# Editing a nanobody against a bacterial AraC family transcriptional regulator

The target was a bacterial AraC family transcriptional regulator.

Target sequence: MEGSNTYRIREAIEQIIHHYDKPLRIEELAEVASMSVSSFHRNFKEVTAMSPLQFQKLLRLQEARRLLLSESADAADVAFRIGYERASQFSREYSRMFGSPPRADIKRLKENFHFE

Starting nanobody, numbered sequentially along the chain: EVQLVESGGGLVQPGGSLRLSCAASGFTFGISFMSWVRQAPGKGLEWVSYINDNGSWTNYADSVKGRFTISRDNSKNTLYLQMNSLRAEDTASYYCARLGVRGFLFEVWGQGTLVTVSS

Backbone model:
């Protein structure tokens, strides 16, 4: 039973990963996990220690940092690519997660680490 | 060749403490989000804790909150888990993992370190 619920949650995780830039559809995720919506929320948090929204935010912001470092992409462009509707919201959430705004964070990282 | 090598597990009595270490190599540790994951015998995997690259953001499973502390030393490429007030239900193999969009589901992790909490 516990292994079955963990396997089911892993299916929902895979779907969030593949569509991280799209709005979450909780009903579809619960269906993928073969659970009710309420059971899905509870089990997702038990497995991942996060809500589905928190988990998606983590994925989005980690990918944003990767794109900013590797592609030298504009912060507003990256924000839209990972699913934010507003660059200002992206910048605020980025700062909360990483401790500084996107441009300052990337400058600091490039000064302290070697990247190509 | 990303490598993660866990250590510090062992047998401990209920209420005891252990400190786990994870030595990382083969990737830029100082910019990576890291986590501890555990698997009790015959059970599924459970995320225990998360930490961002500089330690300013952490998150814990409800079952360990207040008892476990995740930390890192970027100068040594090492991740830690301080486990206090251990209980029988904490018995598991503990693994460290690098987090990322494609790697959130255990791209690389070591053989784990066994923690047994028993009288």

All structures and binding changes described here were computer predictions, with nothing measured at the bench.

## Step 1: p.Leu105Phe

With p.Leu105Phe in CDR3, predicted affinity rose. The leucine had rested against target Ile13, Glu14 and Ile17. Phenylalanine kept Ile13 and traded the others for Arg10, which binder Phe106 now also reached. A flat ring may have suited the isoleucine and the long arginine side chain better. This design became the incumbent.

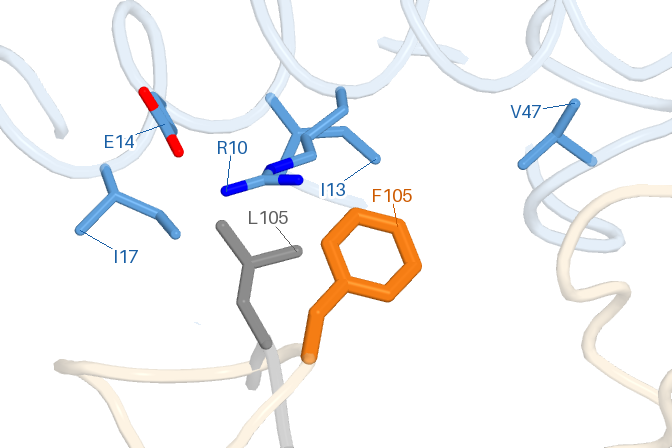
The p.Leu105Phe edit near target Arg10, Ile13, Glu14 and Ile17, with the old side chain gray, the new one orange and target residues blue. Only one of the repeated predictions is pictured each time, with dashes for its possible hydrogen bonds; the discussion ignores those that don't recur across predictions.

## Step 2: p.Phe104Tyr

The neighboring edit, p.Phe104Tyr, came out far behind in the prediction. Binder Phe104 had sat against target Ile17 and Phe55, but the tyrosine variant could not be placed reliably. This nonpolar site may have been closely fitted to a plain phenyl ring, so the incumbent kept it.

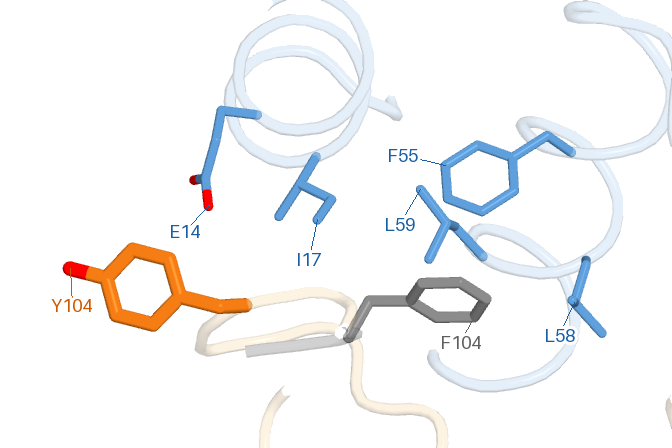
The p.Phe104Tyr edit beside target Ile17 and Phe55.

## Step 3: p.Tyr50Trp

In CDR2, p.Tyr50Trp ranked worse and was dropped. Tyrosine had hydrogen-bonded to the backbone of target Thr48 and leaned on Thr48 and Met50. Tryptophan kept the bond and Met50 but exchanged the Thr48 packing for Leu58, while binder Trp47 gained packing against target Val47. The larger ring perhaps fitted less comfortably despite its new contact.

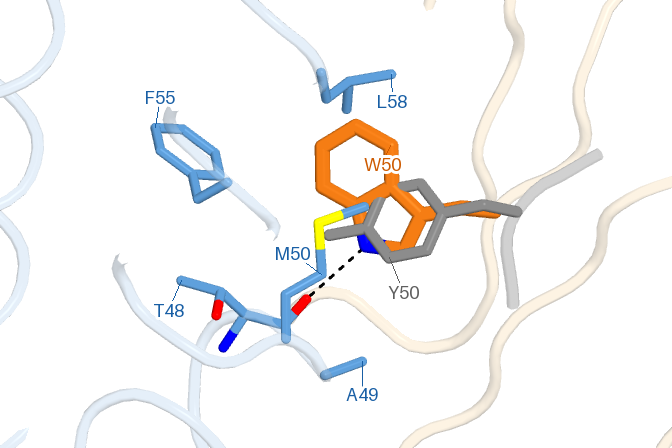
The p.Tyr50Trp edit among target Thr48, Met50 and Leu58.

## Step 4: p.Ser56Glu

The CDR2 edit p.Ser56Glu was computed to be highly unfavorable. Serine had only grazed target Phe98 and Gly99, yet glutamate left the binding arrangement uncertain. A longer, charged side chain plausibly had neither room nor a partner there. Serine stayed.

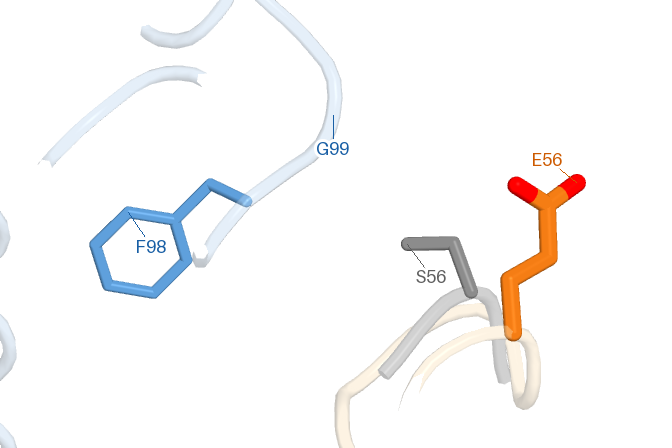
The p.Ser56Glu edit next to target Phe98 and Gly99.

## Step 5: p.Phe33Tyr

Predicted affinity fell sharply with p.Phe33Tyr in CDR1, and the edit was discarded. Phenylalanine had nestled among target Leu58, Gln62, Met97 and Phe98, whereas tyrosine gave no dependable complex. Burying a hydroxyl costs its hydrogen bonds to water, and this largely nonpolar patch may have offered no replacement.

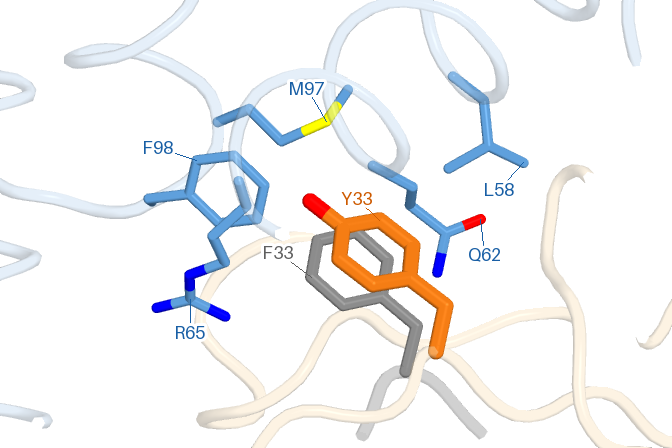
The p.Phe33Tyr edit among target Leu58, Gln62, Met97 and Phe98.

## Step 6: p.Gly30Asp

Also in CDR1, p.Gly30Asp ranked far below the incumbent, which stood. Glycine had just brushed target Phe113, and with aspartate the model could not settle on a placement. The loop may have needed glycine's backbone freedom, or a charge beside that ring may have been costly.

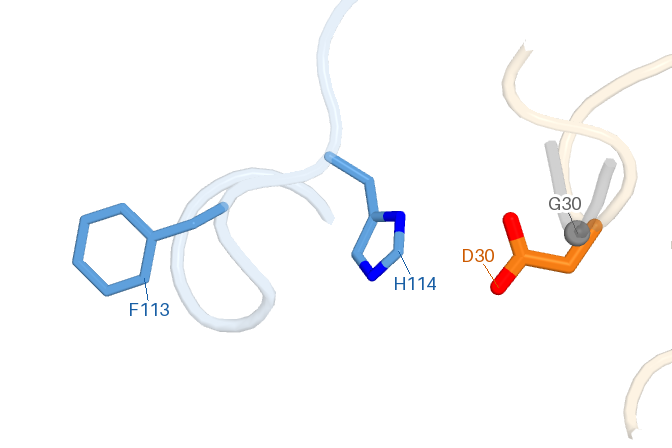
The p.Gly30Asp edit near target Phe113 and His114.

## Step 7: p.Phe104Leu

Back in CDR3, p.Phe104Leu came out far behind in the prediction and was rejected. The contacts with target Ile17 and Phe55 disappeared, and leucine found no lasting substitute. Being hydrophobic was apparently insufficient without the ring's reach and flat face.

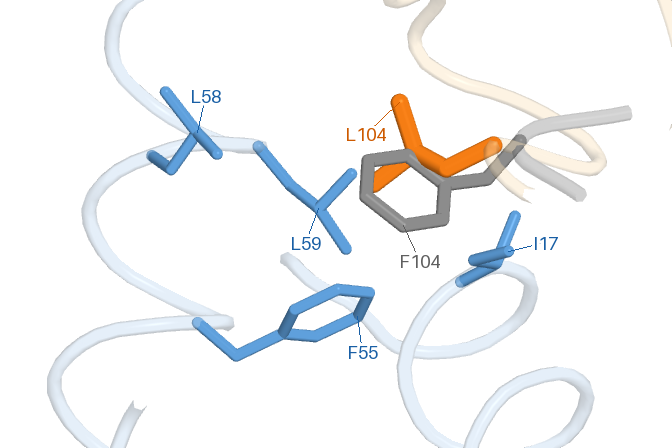
The p.Phe104Leu edit near target Ile17 and Phe55.

## Step 8: p.Phe104Met

For p.Phe104Met, the predicted loss of affinity was large. Methionine held neither target Ile17 nor Phe55. Binder Leu99 picked up target Leu58, but binder Phe106 lost target Arg10, suggesting that a flexible chain let the loop shift. The incumbent was unchanged.

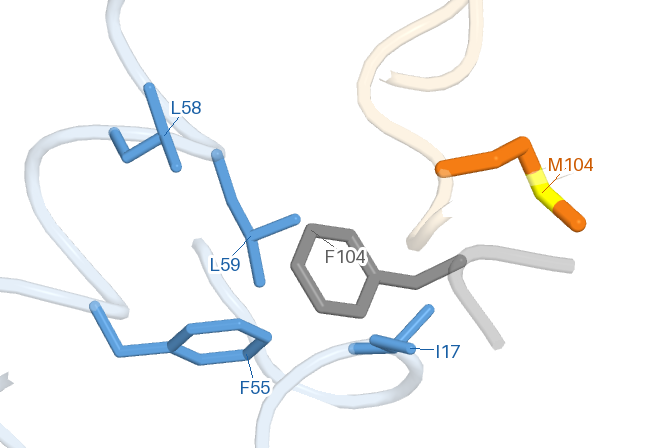
The p.Phe104Met edit near target Ile17, Phe55 and Leu58.

## Step 9: p.Phe104Trp

The p.Phe104Trp variant ranked far worse and was set aside. Where phenylalanine had met target Ile17 and Phe55, tryptophan yielded no trustworthy bound structure. Together with the tyrosine result, this implied that the site selected for size and shape as well as aromatic character.

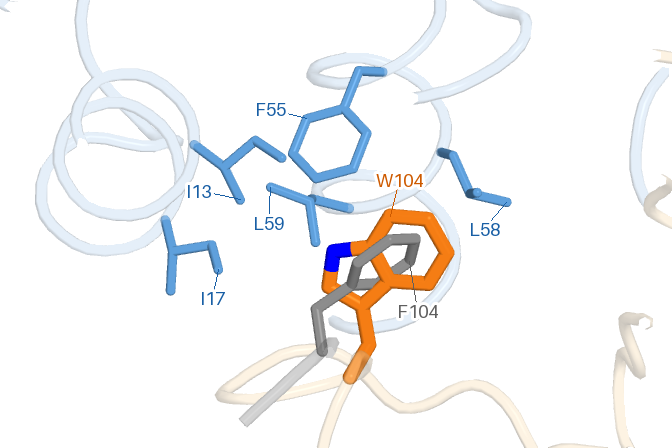
The p.Phe104Trp edit near target Ile13, Ile17 and Phe55.

## Step 10: p.Asn52Ser

In CDR2, p.Asn52Ser was computed to be favorable. Asparagine had hydrogen-bonded to the backbone of target Met97, while serine made only glancing contact with that residue. Losing a bond did not explain the gain, though a smaller side chain might have let the loop settle closer. The new incumbent carried Ser52 and Phe105.

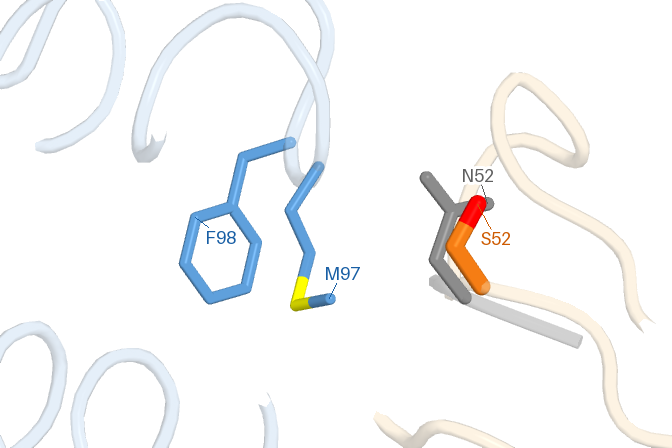
The p.Asn52Ser edit beside target Met97 and Phe98.

## Step 11: p.Val101Pro

Predicted affinity hardly moved with p.Val101Pro in CDR3. Valine had lain against target Gln62 and Glu63, and proline only skimmed Ile17, Leu59 and Gln62. Valine's contacts seemed to contribute little, but without a gain it was retained.

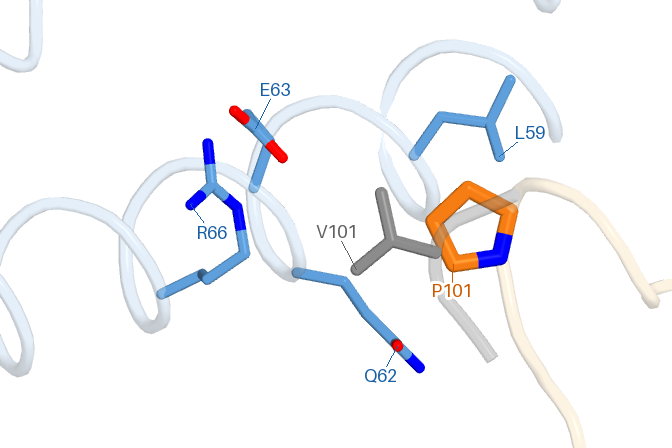
The p.Val101Pro edit near target Leu59, Gln62 and Glu63.

## Step 12: p.Phe105Tyr

The p.Phe105Tyr variant ranked level with the incumbent and was not adopted. Phenylalanine had touched target Arg10 and Ile13, whereas tyrosine had no persistent partner. The contacts did not explain the tie, but a hydroxyl was better tolerated here than at binder position 33 or 104.

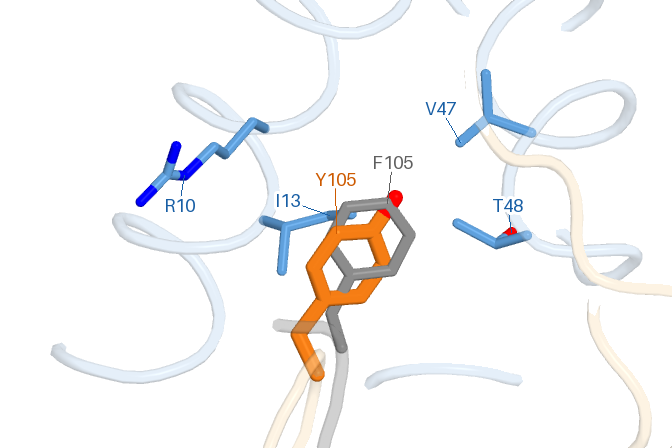
The p.Phe105Tyr edit near target Arg10 and Ile13.

## Step 13: p.Val101Ala

Trimming the side chain with p.Val101Ala was computed to be roughly neutral. The contacts with target Gln62 and Glu63 vanished, and binder Ile31 lost target Leu109. As with proline, the valine appeared dispensable in this background, although it stayed in the incumbent.

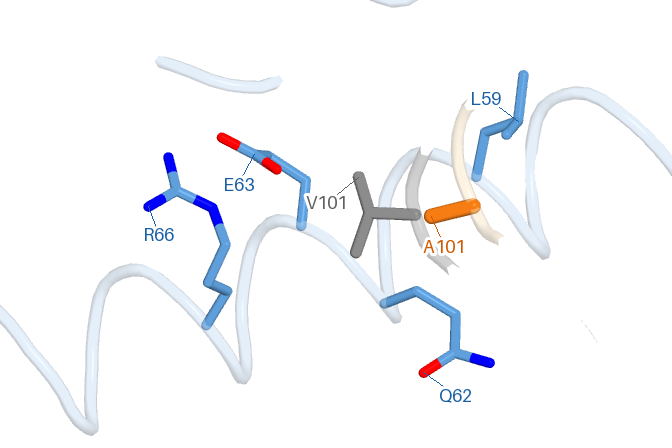
The p.Val101Ala edit near target Gln62 and Glu63.

## Step 14: p.Gly100Tyr

The CDR3 edit p.Gly100Tyr came out ahead in the prediction. Neither glycine nor tyrosine consistently touched the target. However, binder Phe104 gained target Ile13 and binder Phe105 gained target Thr6, while binder Ile31 lost target Leu109. The benefit was probably indirect, with tyrosine restricting or reshaping the loop. Tyr100 joined Ser52 and Phe105 in the incumbent.

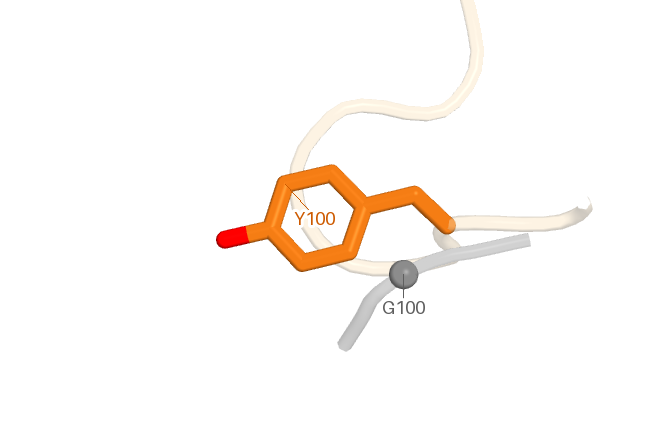
The p.Gly100Tyr edit, with no target residue close enough to draw.

## Step 15: p.Asn59Val

With p.Asn59Val in CDR2, predicted affinity stayed about the same. A hydrogen bond to the backbone of target Ala49 gave way to nonpolar contact with Ala49 and Met50. Binder Tyr50 gained packing against target Thr48, but binder Ser56 lost its bond to target Gly99, and binder Lys65 approached the like-charged target Lys45. These effects may have canceled, and asparagine remained.

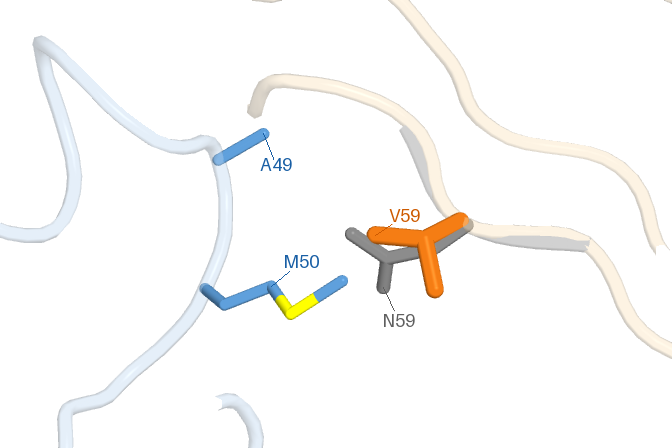
The p.Asn59Val edit beside target Ala49 and Met50.

## Step 16: p.Arg102Met

In CDR3, p.Arg102Met ranked worse and was not kept. Arginine had formed a salt bridge with target Glu63. Methionine lay against target Ile17 instead, and binder Phe105 lost target Thr6. The new hydrophobic contact apparently could not repay the loss of the charge pair.

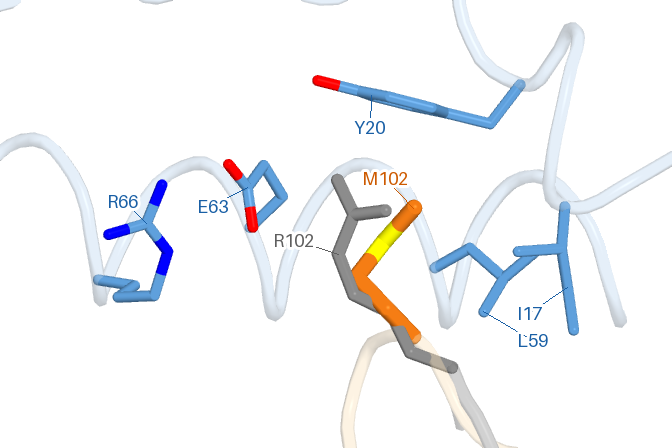
The p.Arg102Met edit near target Ile17 and Glu63.

## Step 17: p.Phe104Arg

Predicted affinity fell with p.Phe104Arg, so the incumbent held. Phenylalanine had by now contacted target Ile13, Thr48 and Phe55, and arginine kept none of them. Binder Ser56 lost its bonds to the target backbone, and binder Arg102 lost its salt bridge. Binder Phe105 reached target Ile17 and Phe55, perhaps partly filling the vacancy. That might explain a milder drop than earlier edits here produced, although the background also differed.

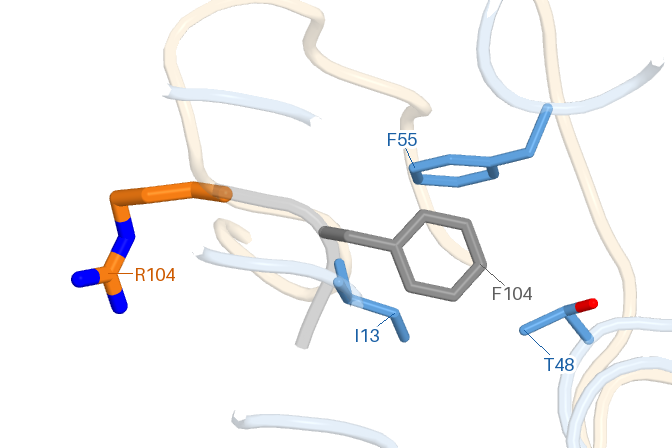
The p.Phe104Arg edit near target Ile13, Thr48 and Phe55.

## Step 18: p.Leu99Tyr

The CDR3 edit p.Leu99Tyr was computed to be strongly unfavorable and was discarded. Leucine had rested against target Leu58, but the tyrosine variant had no convincing docked position. A bulkier ring with a polar tip may have crowded this nonpolar spot.

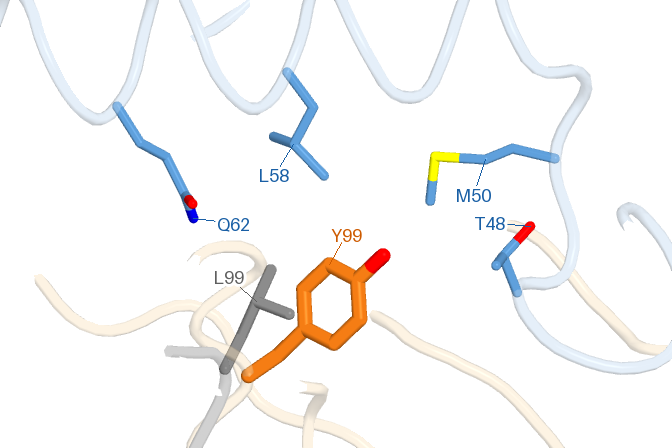
The p.Leu99Tyr edit near target Met50, Leu58 and Gln62.

## The resulting design and what the target wanted

The overall best was the incumbent from step 14, combining p.Asn52Ser, p.Gly100Tyr and p.Leu105Phe. It ranked far better than the starting nanobody, and its interface was predicted with confidence.

Final sequence: EVQLVESGGGLVQPGGSLRLSCAASGFTFGISFMSWVRQAPGKGLEWVSYISDNGSWTNYADSVKGRFTISRDNSKNTLYLQMNSLRAEDTASYYCARLYVRGFFFEVWGQGTLVTVSS

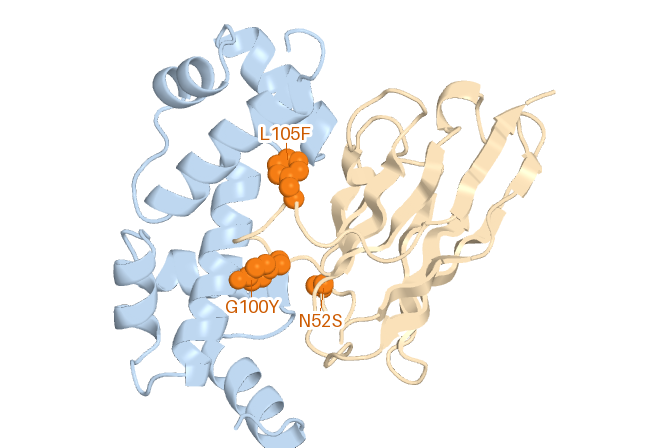
The whole final complex, with the target pale blue, the binder pale orange and side chains that differ from the start as orange spheres.

The predictions favored a closely fitted hydrophobic center. Binder Phe33 sat against target Leu58, Gln62, Met97 and Phe98, binder Leu99 against target Leu58, and binder Phe104 against target Ile13, Thr48 and Phe55. Binder Phe105 extended this surface toward target Thr6, Arg10 and Ile13, with either phenylalanine or tyrosine acceptable there. Binder Trp57 also covered target Leu58 and Met97, while binder Thr28 and Ile31 met target Phe113, though these were never varied.

Around that center, the predictions favored polar partners: binder Tyr50 for the backbone of target Thr48, a small Ser56 for the backbone of target Met97 and Gly99, and a positive Arg102 for target Glu63. Salt bridges from binder Asp53 to target Arg65 and Arg108, and from binder Asp62 to target Lys45, were present but untested. Serine at binder position 52 and tyrosine at 100 were preferred, probably for indirect reasons, while positions 59 and 101 tolerated the alternatives tried.

The edits to avoid, according to the predictions, were tyrosine at binder position 33 or 99, tryptophan at 50, methionine at 102, acidic residues at the small Gly30 and Ser56, and every tested replacement for Phe104.